# Lab notebook: a helical minibinder on a 4-vinyl reductase domain protein

The target was the 4-vinyl reductase 4VR domain-containing protein from Thermofilum sp.; the sequence used here may be only one domain of it. The chosen site poses a mixed chemical problem. Small nonpolar side chains, mostly alanines, form a shallow greasy surface, and acidic residues sit close by. An exposed tryptophan and a phenylalanine lie in another part of the site, near an asparagine and an arginine. A binder has to cover the greasy part without leaving the charged and polar parts unanswered.

Target sequence: MWVANAKERWMNFYQVYLASLVARLRGPQAGALREASEGAGRDLASYVGHLGMVAADVEDALALLNAAMGVADHLRVSVEGNVLEVRIHKPTCRMCPSVLNGGGQPTRECPLYGLVKGFLEGHGAASLEYAGLEPADGGEGCVLRYKLLAARLPRAAQAARAR

The starting binder was a 79-residue minibinder whose second and third helices faced the target.

Starting binder sequence: MIEEVKKEAKKARKEAEKEDSELSWKTLFRIMLKFKKKLYKSDEYDPYEKDELEGKFFNIFKREASEYLRRRRRRRRRR

A model of the two together, with the target as the first chain:
């Protein structure tokens, strides 16, 4: 079952390893996972910066992260008020530990929640506070929410926020 | 497949240069995803080959993004 799900998502060996590792960090380790993932995100930002890779705004930085890590087919970015939402297409998410449990249910121990914050802050695209991780779209998506303290935003999002 | 990826990545850089517009990671990722899906559907490659090719795809796009930034800096320095 889980092998078929992993194959349908085209998970590479590193993604299987990461998803497996996270799946085994349950319960009281959720805070530690988030903190460790945030640190890893900052390390990744430092690494891509050293490679000379630059993103123009938050949406582009998430596209860079997705290109580098192969997270999912779609990451949608939106800003409503002072909240940044990152919506992930769960059926193609290659970092999801729930693949090992037969898929379908979001996990509260998502490595992307911390990873995204660490990466965006480390890359200089935003300054964020955690604001919630929730299932979406009837289980077909995950929404990562962050309070925006500062950001380099796409023009459409800048115009909406200036109101 | 690698040569097709190189062609498409270079085309995207040249179009951005011609339009004097940004070469975004959103654009590069879209092209990369197209080729990853073609690779996924192919029967010509075993899993190890597919992992290797995915890495090569990313390196091709990294190279073109770096080249775009280098050329843009030269154009702006002439001012």

All structures here, and all binding effects, came from computation; nothing was measured at the bench.

In the starting model, binder Trp25 and Phe29 on helix 2 and Phe58 on helix 3 covered much of the nonpolar surface around target Met53, Ala63, Ala67 and Ala68. Binder Lys26 paired with target Glu59, and binder Lys37 with target Asp73. Binder Tyr40 and Lys50 lay against target Trp10. Each mutant below was compared with the parent, meaning the best design so far.

## L69F

Leu69 sits on helix 3 of the binder, and this mutation exchanged it for a larger, aromatic side chain. Binding of this binder to the target, given L69F, was predicted to drop, by a plain margin. In the parent, Leu69 rested against target Val54. The model gave no reliable placement for the mutant, so its new contacts are unknown. Phenylalanine's greater bulk may have suited the spot beside Val54 poorly. The parent was kept.

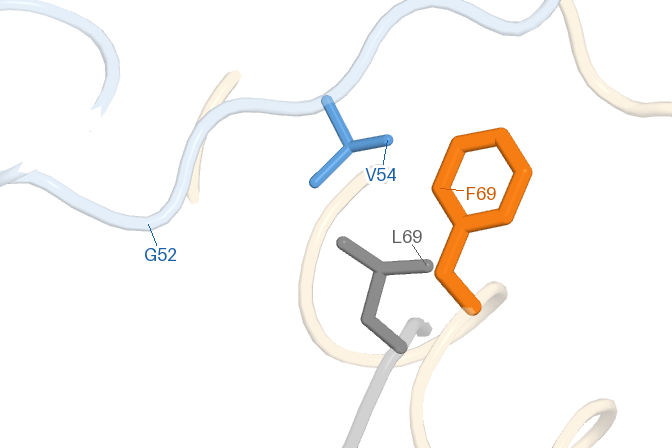
Close-up of L69F, with the old side chain in gray, the new one in orange, and target residues Gly52 and Val54 in blue. These views use one predicted model apiece and draw its polar contacts as dashes; the description keeps to bonds found in a majority of the models.

## W25I/E54H

This mutant changed Trp25 on helix 2 to isoleucine and Glu54 on helix 3 to histidine. Under W25I/E54H, predicted affinity for the target went down, and by a large margin. Trp25 had covered target Met53, Asp60, Ala63, Leu64 and Ala67, and its side chain had hydrogen-bonded to the backbone of Val54. Glu54 had only grazed target Asn12. No dependable pose emerged for the mutant. Isoleucine is smaller than tryptophan and cannot make a side-chain hydrogen bond, which probably hurt, though the two mutations were not separated. Neither was carried forward.

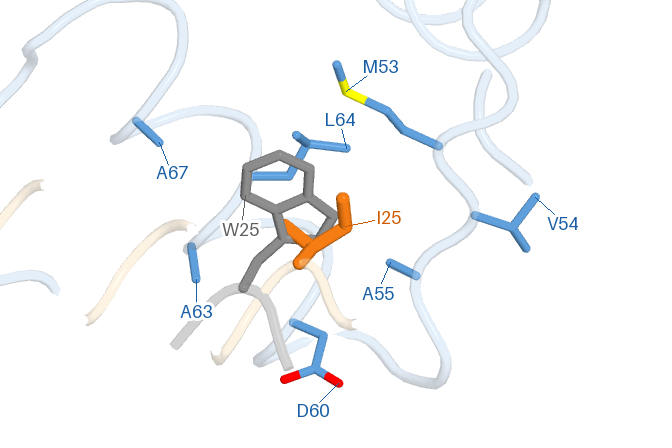
Close-up of W25I, showing target residues Met53, Val54, Ala55, Asp60, Ala63, Leu64 and Ala67.

## Y40I/L69A

Here Tyr40 on helix 2 became isoleucine, and Leu69 on helix 3 became alanine. As long as Y40I/L69A was included, the binder was expected to underperform the parent, by a plain margin. Tyr40 had lain against target Trp10, and Leu69 against target Val54. The mutant's own contacts could not be placed with any certainty. Both replacements are smaller than the originals, so lost coverage is a plausible reason, but the pair cannot be divided into separate effects. The parent again stood unchanged.

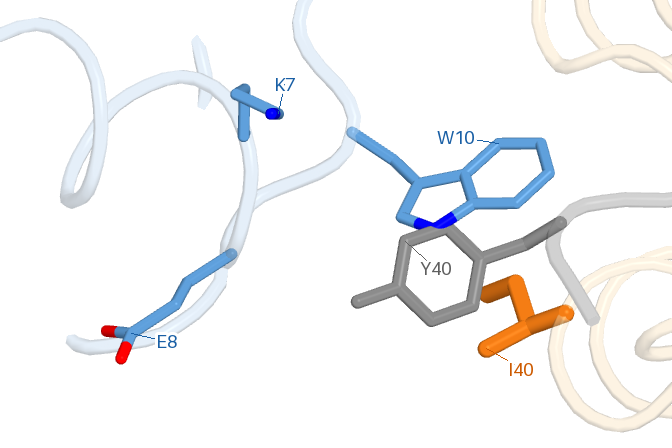
Close-up of Y40I, showing target residues Lys7, Glu8 and Trp10.

## K41R/K50R/E54R/F58D

Four mutations were combined: K41R on helix 2, and K50R, E54R and F58D on helix 3. The binder bearing K41R/K50R/E54R/F58D was predicted to engage the target far less tightly than the parent did. Before the change, Phe58 covered target Met53, Ala67 and Ala68, while Lys50 lay on target Trp10. Lys41 and Glu54 made only marginal contacts, with Trp10 and Asn12 respectively. The mutant's arrangement was unresolved. A likely contributor was the charged aspartate replacing an aromatic ring over nonpolar residues, although the other three changes cannot be excluded. None was retained.

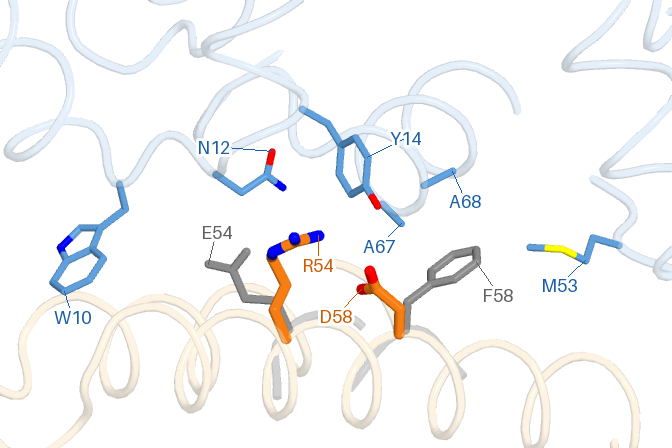
Close-up of F58D and E54R, with the variant laid onto the earlier design's pose and target residues Trp10, Asn12, Tyr14, Met53, Ala67 and Ala68 shown.

## S24T/Y40Q

Ser24, in a binder loop, became threonine, and Tyr40 on helix 2 became glutamine. Binding of this binder to the target, given S24T/Y40Q, was predicted to rise, by a plain margin. Residue 24 made the same slight contact with target Asp60 before and after. Gln40 still lay against target Trp10, as Tyr40 had, and the unchanged Phe29 gained contact with target Asp73. One inference is that a polar side chain can serve beside Trp10 without an aromatic ring. The contacts do not show which mutation mattered. Both were carried forward, and this mutant became the parent.

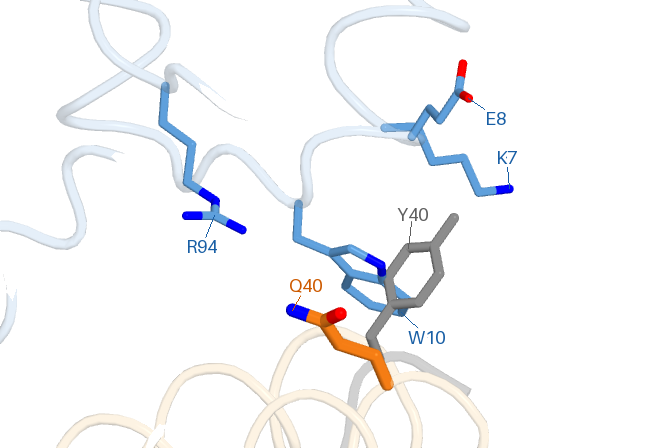
Close-up of Y40Q, showing target residues Lys7, Glu8, Trp10 and Arg94.

## F58L/L69F

This mutant paired F58L with L69F, both on helix 3. Under F58L/L69F, predicted affinity for the target went down, by a plain margin. Phe58 had touched target Met53, Ala67 and Ala68; Leu58 kept Met53 and Ala68 but not Ala67. Residue 69 went from a light touch on target Val54 to no lasting contact. Trp25 gained a side-chain hydrogen bond to the backbone of Val54 but lost its contact with Ala67. Leucine's smaller size may explain the reduced cover at Ala67, with L69F a possible second cause. The S24T/Y40Q parent remained in place.

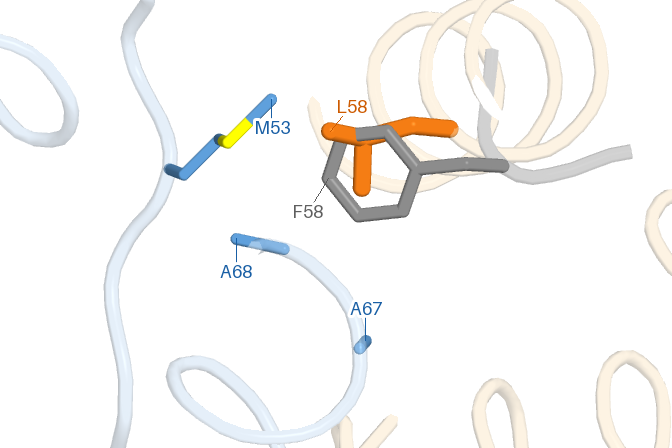
Close-up of F58L, showing target residues Met53, Ala67 and Ala68.

## L33Q/F58T

Leu33 on helix 2 became glutamine, and Phe58 on helix 3 became threonine. As long as L33Q/F58T was included, the binder was expected to underperform the parent by a large margin. Gln33 hydrogen-bonded to target Asp73, where Leu33 had made a nonpolar contact. Thr58 kept only a faint touch on Ala67, losing Met53 and Ala68, and Phe29 lost its contact with Asp73. Threonine's small side chain probably left the nonpolar surface exposed, and the new hydrogen bond did not make up the difference in the prediction. The separate shares are unknown, and both mutations were dropped.

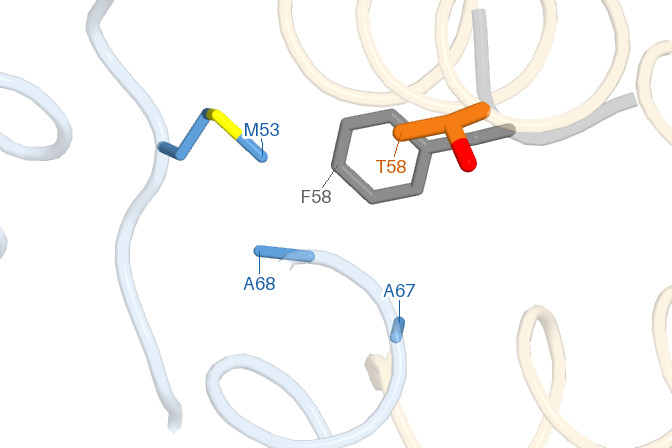
Close-up of F58T, showing target residues Met53, Ala67 and Ala68.

## F29T/M32F

Two helix 2 residues changed: Phe29 to threonine and Met32 to phenylalanine. The binder bearing F29T/M32F was predicted to engage the target far less tightly than the parent did. Phe29 had covered target Asn66, Ala67 and Asp73, and Met32 had also rested on Ala67. Where the new side chains would settle could not be modelled reliably. Threonine is smaller and more polar than phenylalanine, so weaker cover of Ala67 is a reasonable suspicion, but M32F may have contributed. The parent was not replaced.

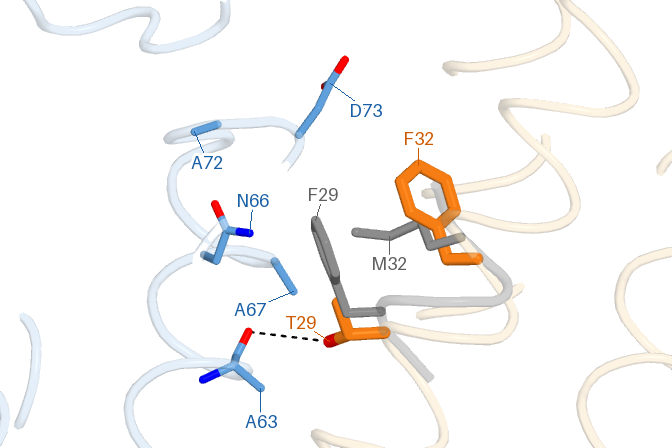
Close-up of F29T and M32F, showing target residues Ala63, Asn66, Ala67, Ala72 and Asp73.

## K26G/L33A/K36L/D51N

This mutant carried K26G, L33A and K36L on helix 2, plus D51N on helix 3. Binding of this binder to the target, given K26G/L33A/K36L/D51N, was predicted to drop by a large margin. Lys26 had formed a salt bridge with target Glu59, Leu33 had rested on Asp73, and Asp51 had contacted Asn12. Lys36 had only brushed Gly70. The mutant had no trustworthy pose. Glycine has no side chain with which to answer Glu59's charge, a likely loss, but four simultaneous changes prevent any firm assignment. All four were set aside.

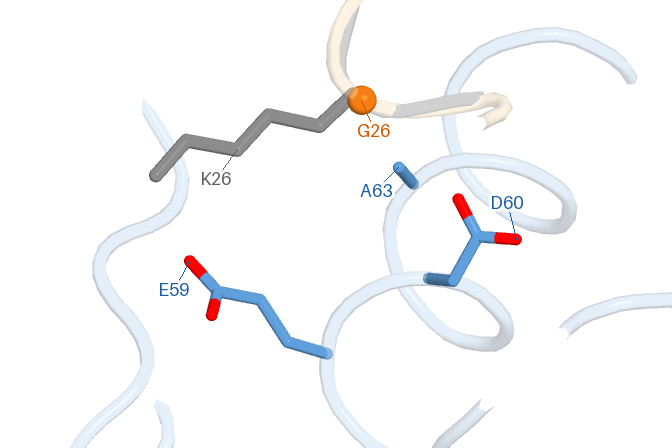
Close-up of K26G, showing target residues Glu59, Asp60 and Ala63.

## F58Q

Phe58 on helix 3 was changed to glutamine, with nothing else altered. Under F58Q, predicted affinity for the target went down by a large margin. Gln58 formed side-chain hydrogen bonds to the backbones of target Ala67 and Ala68 and still rested on Ala68. It lost the contact with Met53 and the nonpolar cover of Ala67. As a single mutation, this isolated the effect of position 58. The likely reason is that glutamine's polarity suited this greasy patch less well than phenylalanine, even with hydrogen bonds available. Phe58 therefore stayed in the parent.

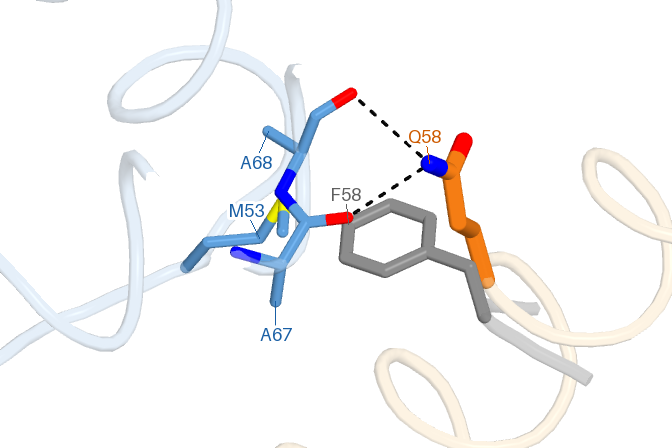
Close-up of F58Q, showing target residues Met53, Ala67 and Ala68.

## F29E/M32A

On helix 2, Phe29 became glutamate and Met32 became alanine. As long as F29E/M32A was included, the binder was expected to underperform the parent by a large margin. Glu29 touched target Ala63 and Asn66 and hydrogen-bonded to Asn66, but the former contacts with Ala67 and Asp73 disappeared. Ala32 no longer held on to Ala67. A charged side chain and a very small one probably covered Ala67 less well than the original pair. How much each mutation cost remains unresolved, and neither was kept.

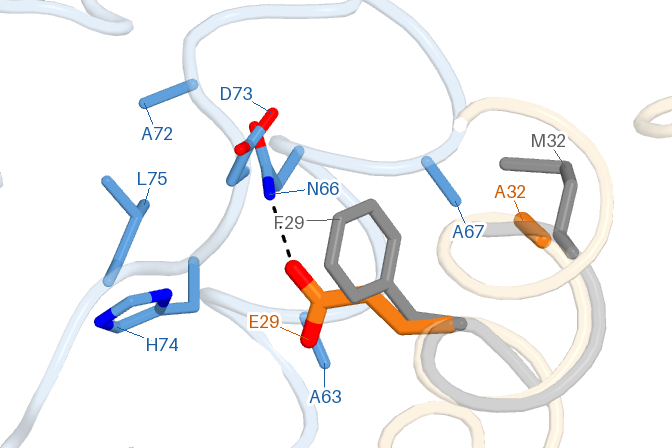
Close-up of F29E and M32A, showing target residues Ala63, Asn66, Ala67, Ala72, Asp73, His74 and Leu75.

## S66L

Ser66, on helix 3, was changed to leucine. The binder bearing S66L was predicted to engage the target more tightly than the parent did, by a plain margin. Ser66 had no lasting contact with the target, whereas Leu66 reached target Gly52 and Met53. The gain plausibly came from a larger, nonpolar side chain covering nonpolar surface that serine had left alone. Since S66L was the only change, the predicted benefit belongs to it. It joined S24T/Y40Q in the new parent.

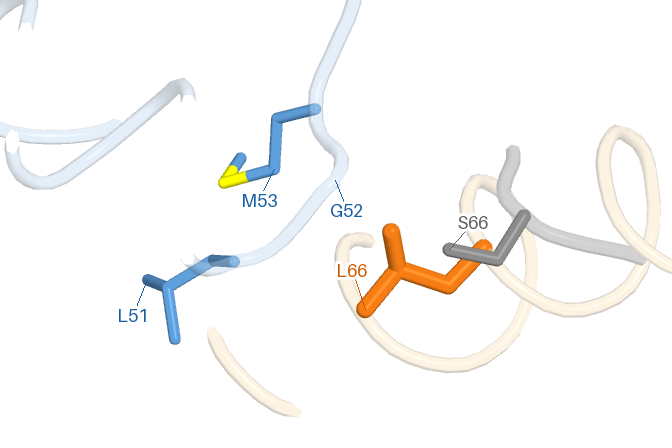
Close-up of S66L, showing target residues Leu51, Gly52 and Met53.

## K62R

Lys62 on helix 3 was replaced by arginine, keeping the positive charge. Binding of this binder to the target, given K62R, was predicted to stay level. Both side chains lay against target Met53, and no other contact change was seen. The shared charge and similar length offer a simple explanation for the small effect. Lysine was kept, and the parent did not change.

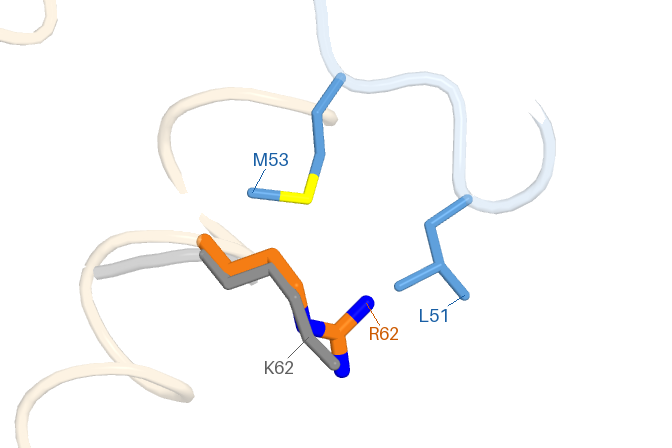
Close-up of K62R, showing target residues Leu51 and Met53.

## E19A/K36R/Y48F/K50L

This mutant combined E19A on helix 1, K36R on helix 2, and Y48F and K50L on helix 3. Under E19A/K36R/Y48F/K50L, predicted affinity for the target went up by a large margin. Residue 19 had no lasting target contact before or after. Arg36 formed a salt bridge with target Asp73, although it also sat near the like-charged Arg94. Phe48 rested on target Phe13, where Tyr48 had made no steady contact in the parent, and Leu50 kept the contact with Trp10. Elsewhere, Pro47 reached Trp10 and Asp51 hydrogen-bonded to Asn12, while Met32 lost most of its contact with Ala67. Added charge pairing and aromatic contact may both have helped, but the four contributions were not isolated. All four mutations entered the parent.

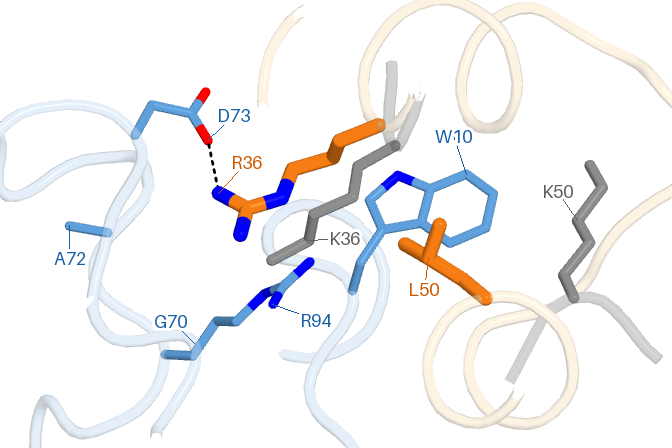
Close-up of K36R and K50L, showing target residues Trp10, Gly70, Ala72, Asp73 and Arg94.

## M32L

Met32 on helix 2 was changed to leucine. As long as M32L was included, the binder was expected to track the parent closely. Met32 had made only a slight contact with target Ala67, and Leu32 rested on it more fully. Both side chains are nonpolar and similar in size, which may be why the exchange mattered little. The extra contact brought no clear predicted gain, and methionine was retained.

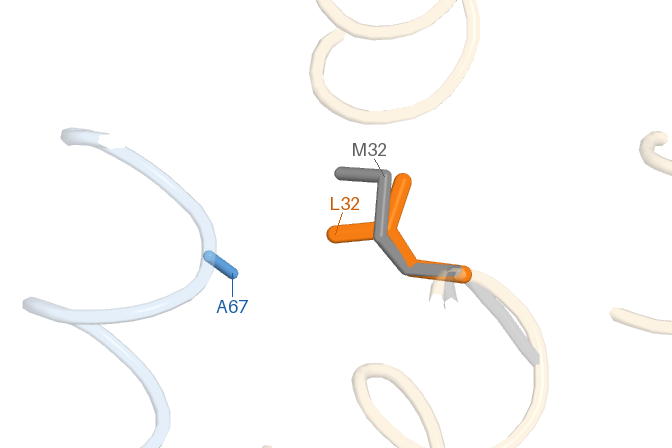
Close-up of M32L, showing target residue Ala67.

## L66F

The leucine introduced earlier at position 66 of helix 3 was exchanged for phenylalanine. The binder bearing L66F was predicted to engage the target as tightly as the parent did. Leu66 lay against target Gly52 in this parent; Phe66 touched both Gly52 and Met53. Either nonpolar side chain seems able to cover this area, and the aromatic ring's added contact gave no clear predicted advantage. Leu66 stayed.

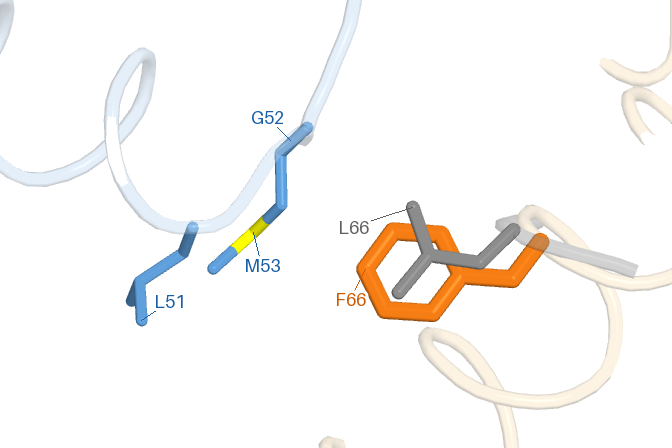
Close-up of L66F, showing target residues Leu51, Gly52 and Met53.

## T24N/D51L

Thr24 in the loop became asparagine, and Asp51 on helix 3 became leucine. Binding of this binder to the target, given T24N/D51L, was predicted to drop by a large margin. Residue 24 kept its slight contact with target Asp60. Asp51 had both touched and hydrogen-bonded to target Asn12; Leu51 still touched Asn12 and added Tyr14, but the hydrogen bond was gone. Leucine's nonpolar side chain cannot replace that bond, a likely reason for the loss, though T24N was not tested apart from it. The parent was left intact.

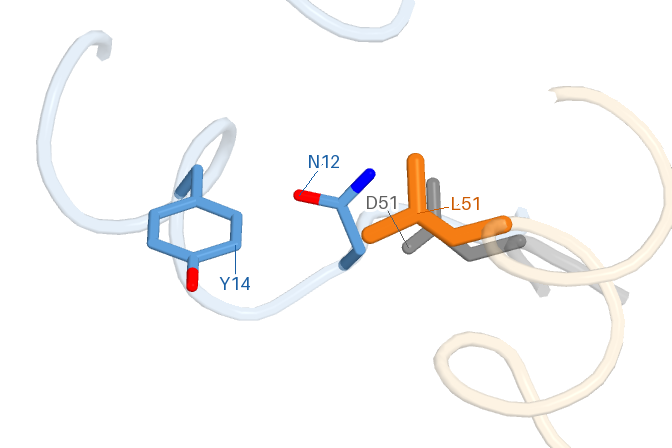
Close-up of D51L, showing target residues Asn12 and Tyr14.

## T24N/Q40V/P47I/E54D

Four positions changed together: T24N in the loop, Q40V on helix 2, and P47I and E54D on helix 3. Under T24N/Q40V/P47I/E54D, predicted affinity for the target went down by a large margin. In the parent, Gln40 and Pro47 both lay against target Trp10, Glu54 formed a salt bridge with Arg94, and Thr24 barely met Asp60. The mutant's contacts could not be modelled dependably. Aspartate keeps glutamate's charge but is shorter, so a weakened pairing with Arg94 is possible; the combined result cannot show whether that was the cause. None of the four was adopted.

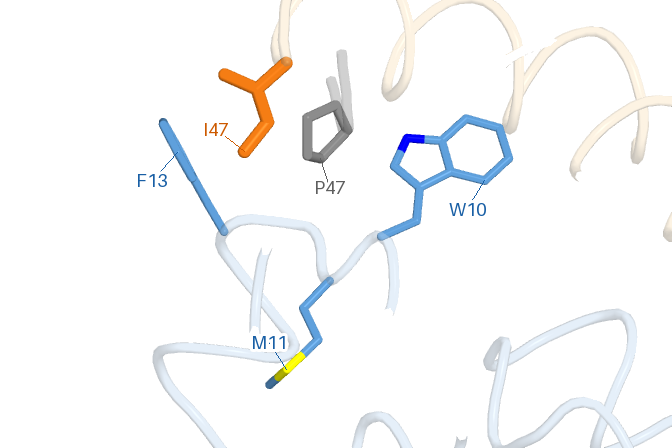
Close-up of P47I, showing target residues Trp10, Met11 and Phe13.

## The best design

The overall best was the E19A/K36R/Y48F/K50L mutant, which also carried S24T, Y40Q and S66L. Its predicted binding was far better than that of the starting design, and its modelled interface was well defined.

Best binder sequence: MIEEVKKEAKKARKEAEKADSELTWKTLFRIMLKFRKKLQKSDEYDPFELDELEGKFFNIFKREALEYLRRRRRRRRRR

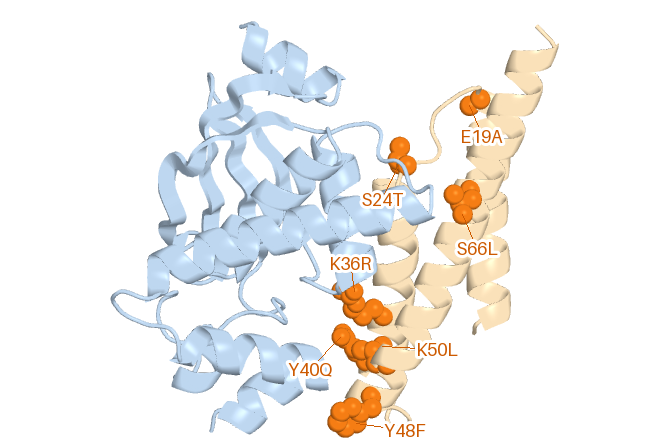
The whole final complex, with the target in pale blue, the binder in pale orange, and side chains that differ from the start as orange spheres.

## What this target wants from a binder

The predictions favor a broad nonpolar center. Phe58 is the best-supported part of it: glutamine alone was predicted to be far worse, and aspartate, threonine and leucine all appeared in weaker mutants. An aromatic side chain is favored there, over target Met53, Ala67 and Ala68. Trp25 and Phe29 also appear worth keeping, though their replacements were tested only alongside other changes. Position 32 tolerates methionine or leucine. At position 66, leucine is favored over serine, with phenylalanine predicted to do equally well. Leu69 looks preferable to phenylalanine beside target Val54; alanine was tested only in a pair.

Around that center, the predictions favor matching charge and polarity. Lys26 faces target Glu59, and Lys37 and Arg36 face Asp73. Asp51 answers Asn12, and Glu54 can pair with Arg94. Support for Lys26, Arg36, Asp51 and Glu54 comes from combined mutations, so their separate values remain uncertain, and Lys37 was never varied. At position 62, lysine and arginine are predicted to be interchangeable.

Near target Trp10, the best design uses Gln40, Pro47 and Leu50, with Phe48 against Phe13. That combination is favored as a group, not proven residue by residue.

The clearest thing to avoid is a polar replacement for Phe58, even one that gains hydrogen bonds. More cautiously, the predictions advise against shrinking Trp25, putting threonine or glutamate at position 29, or trading Asp51 for a nonpolar side chain. Extra contact alone is a poor guide: M32L and L66F both added some without a clear predicted gain.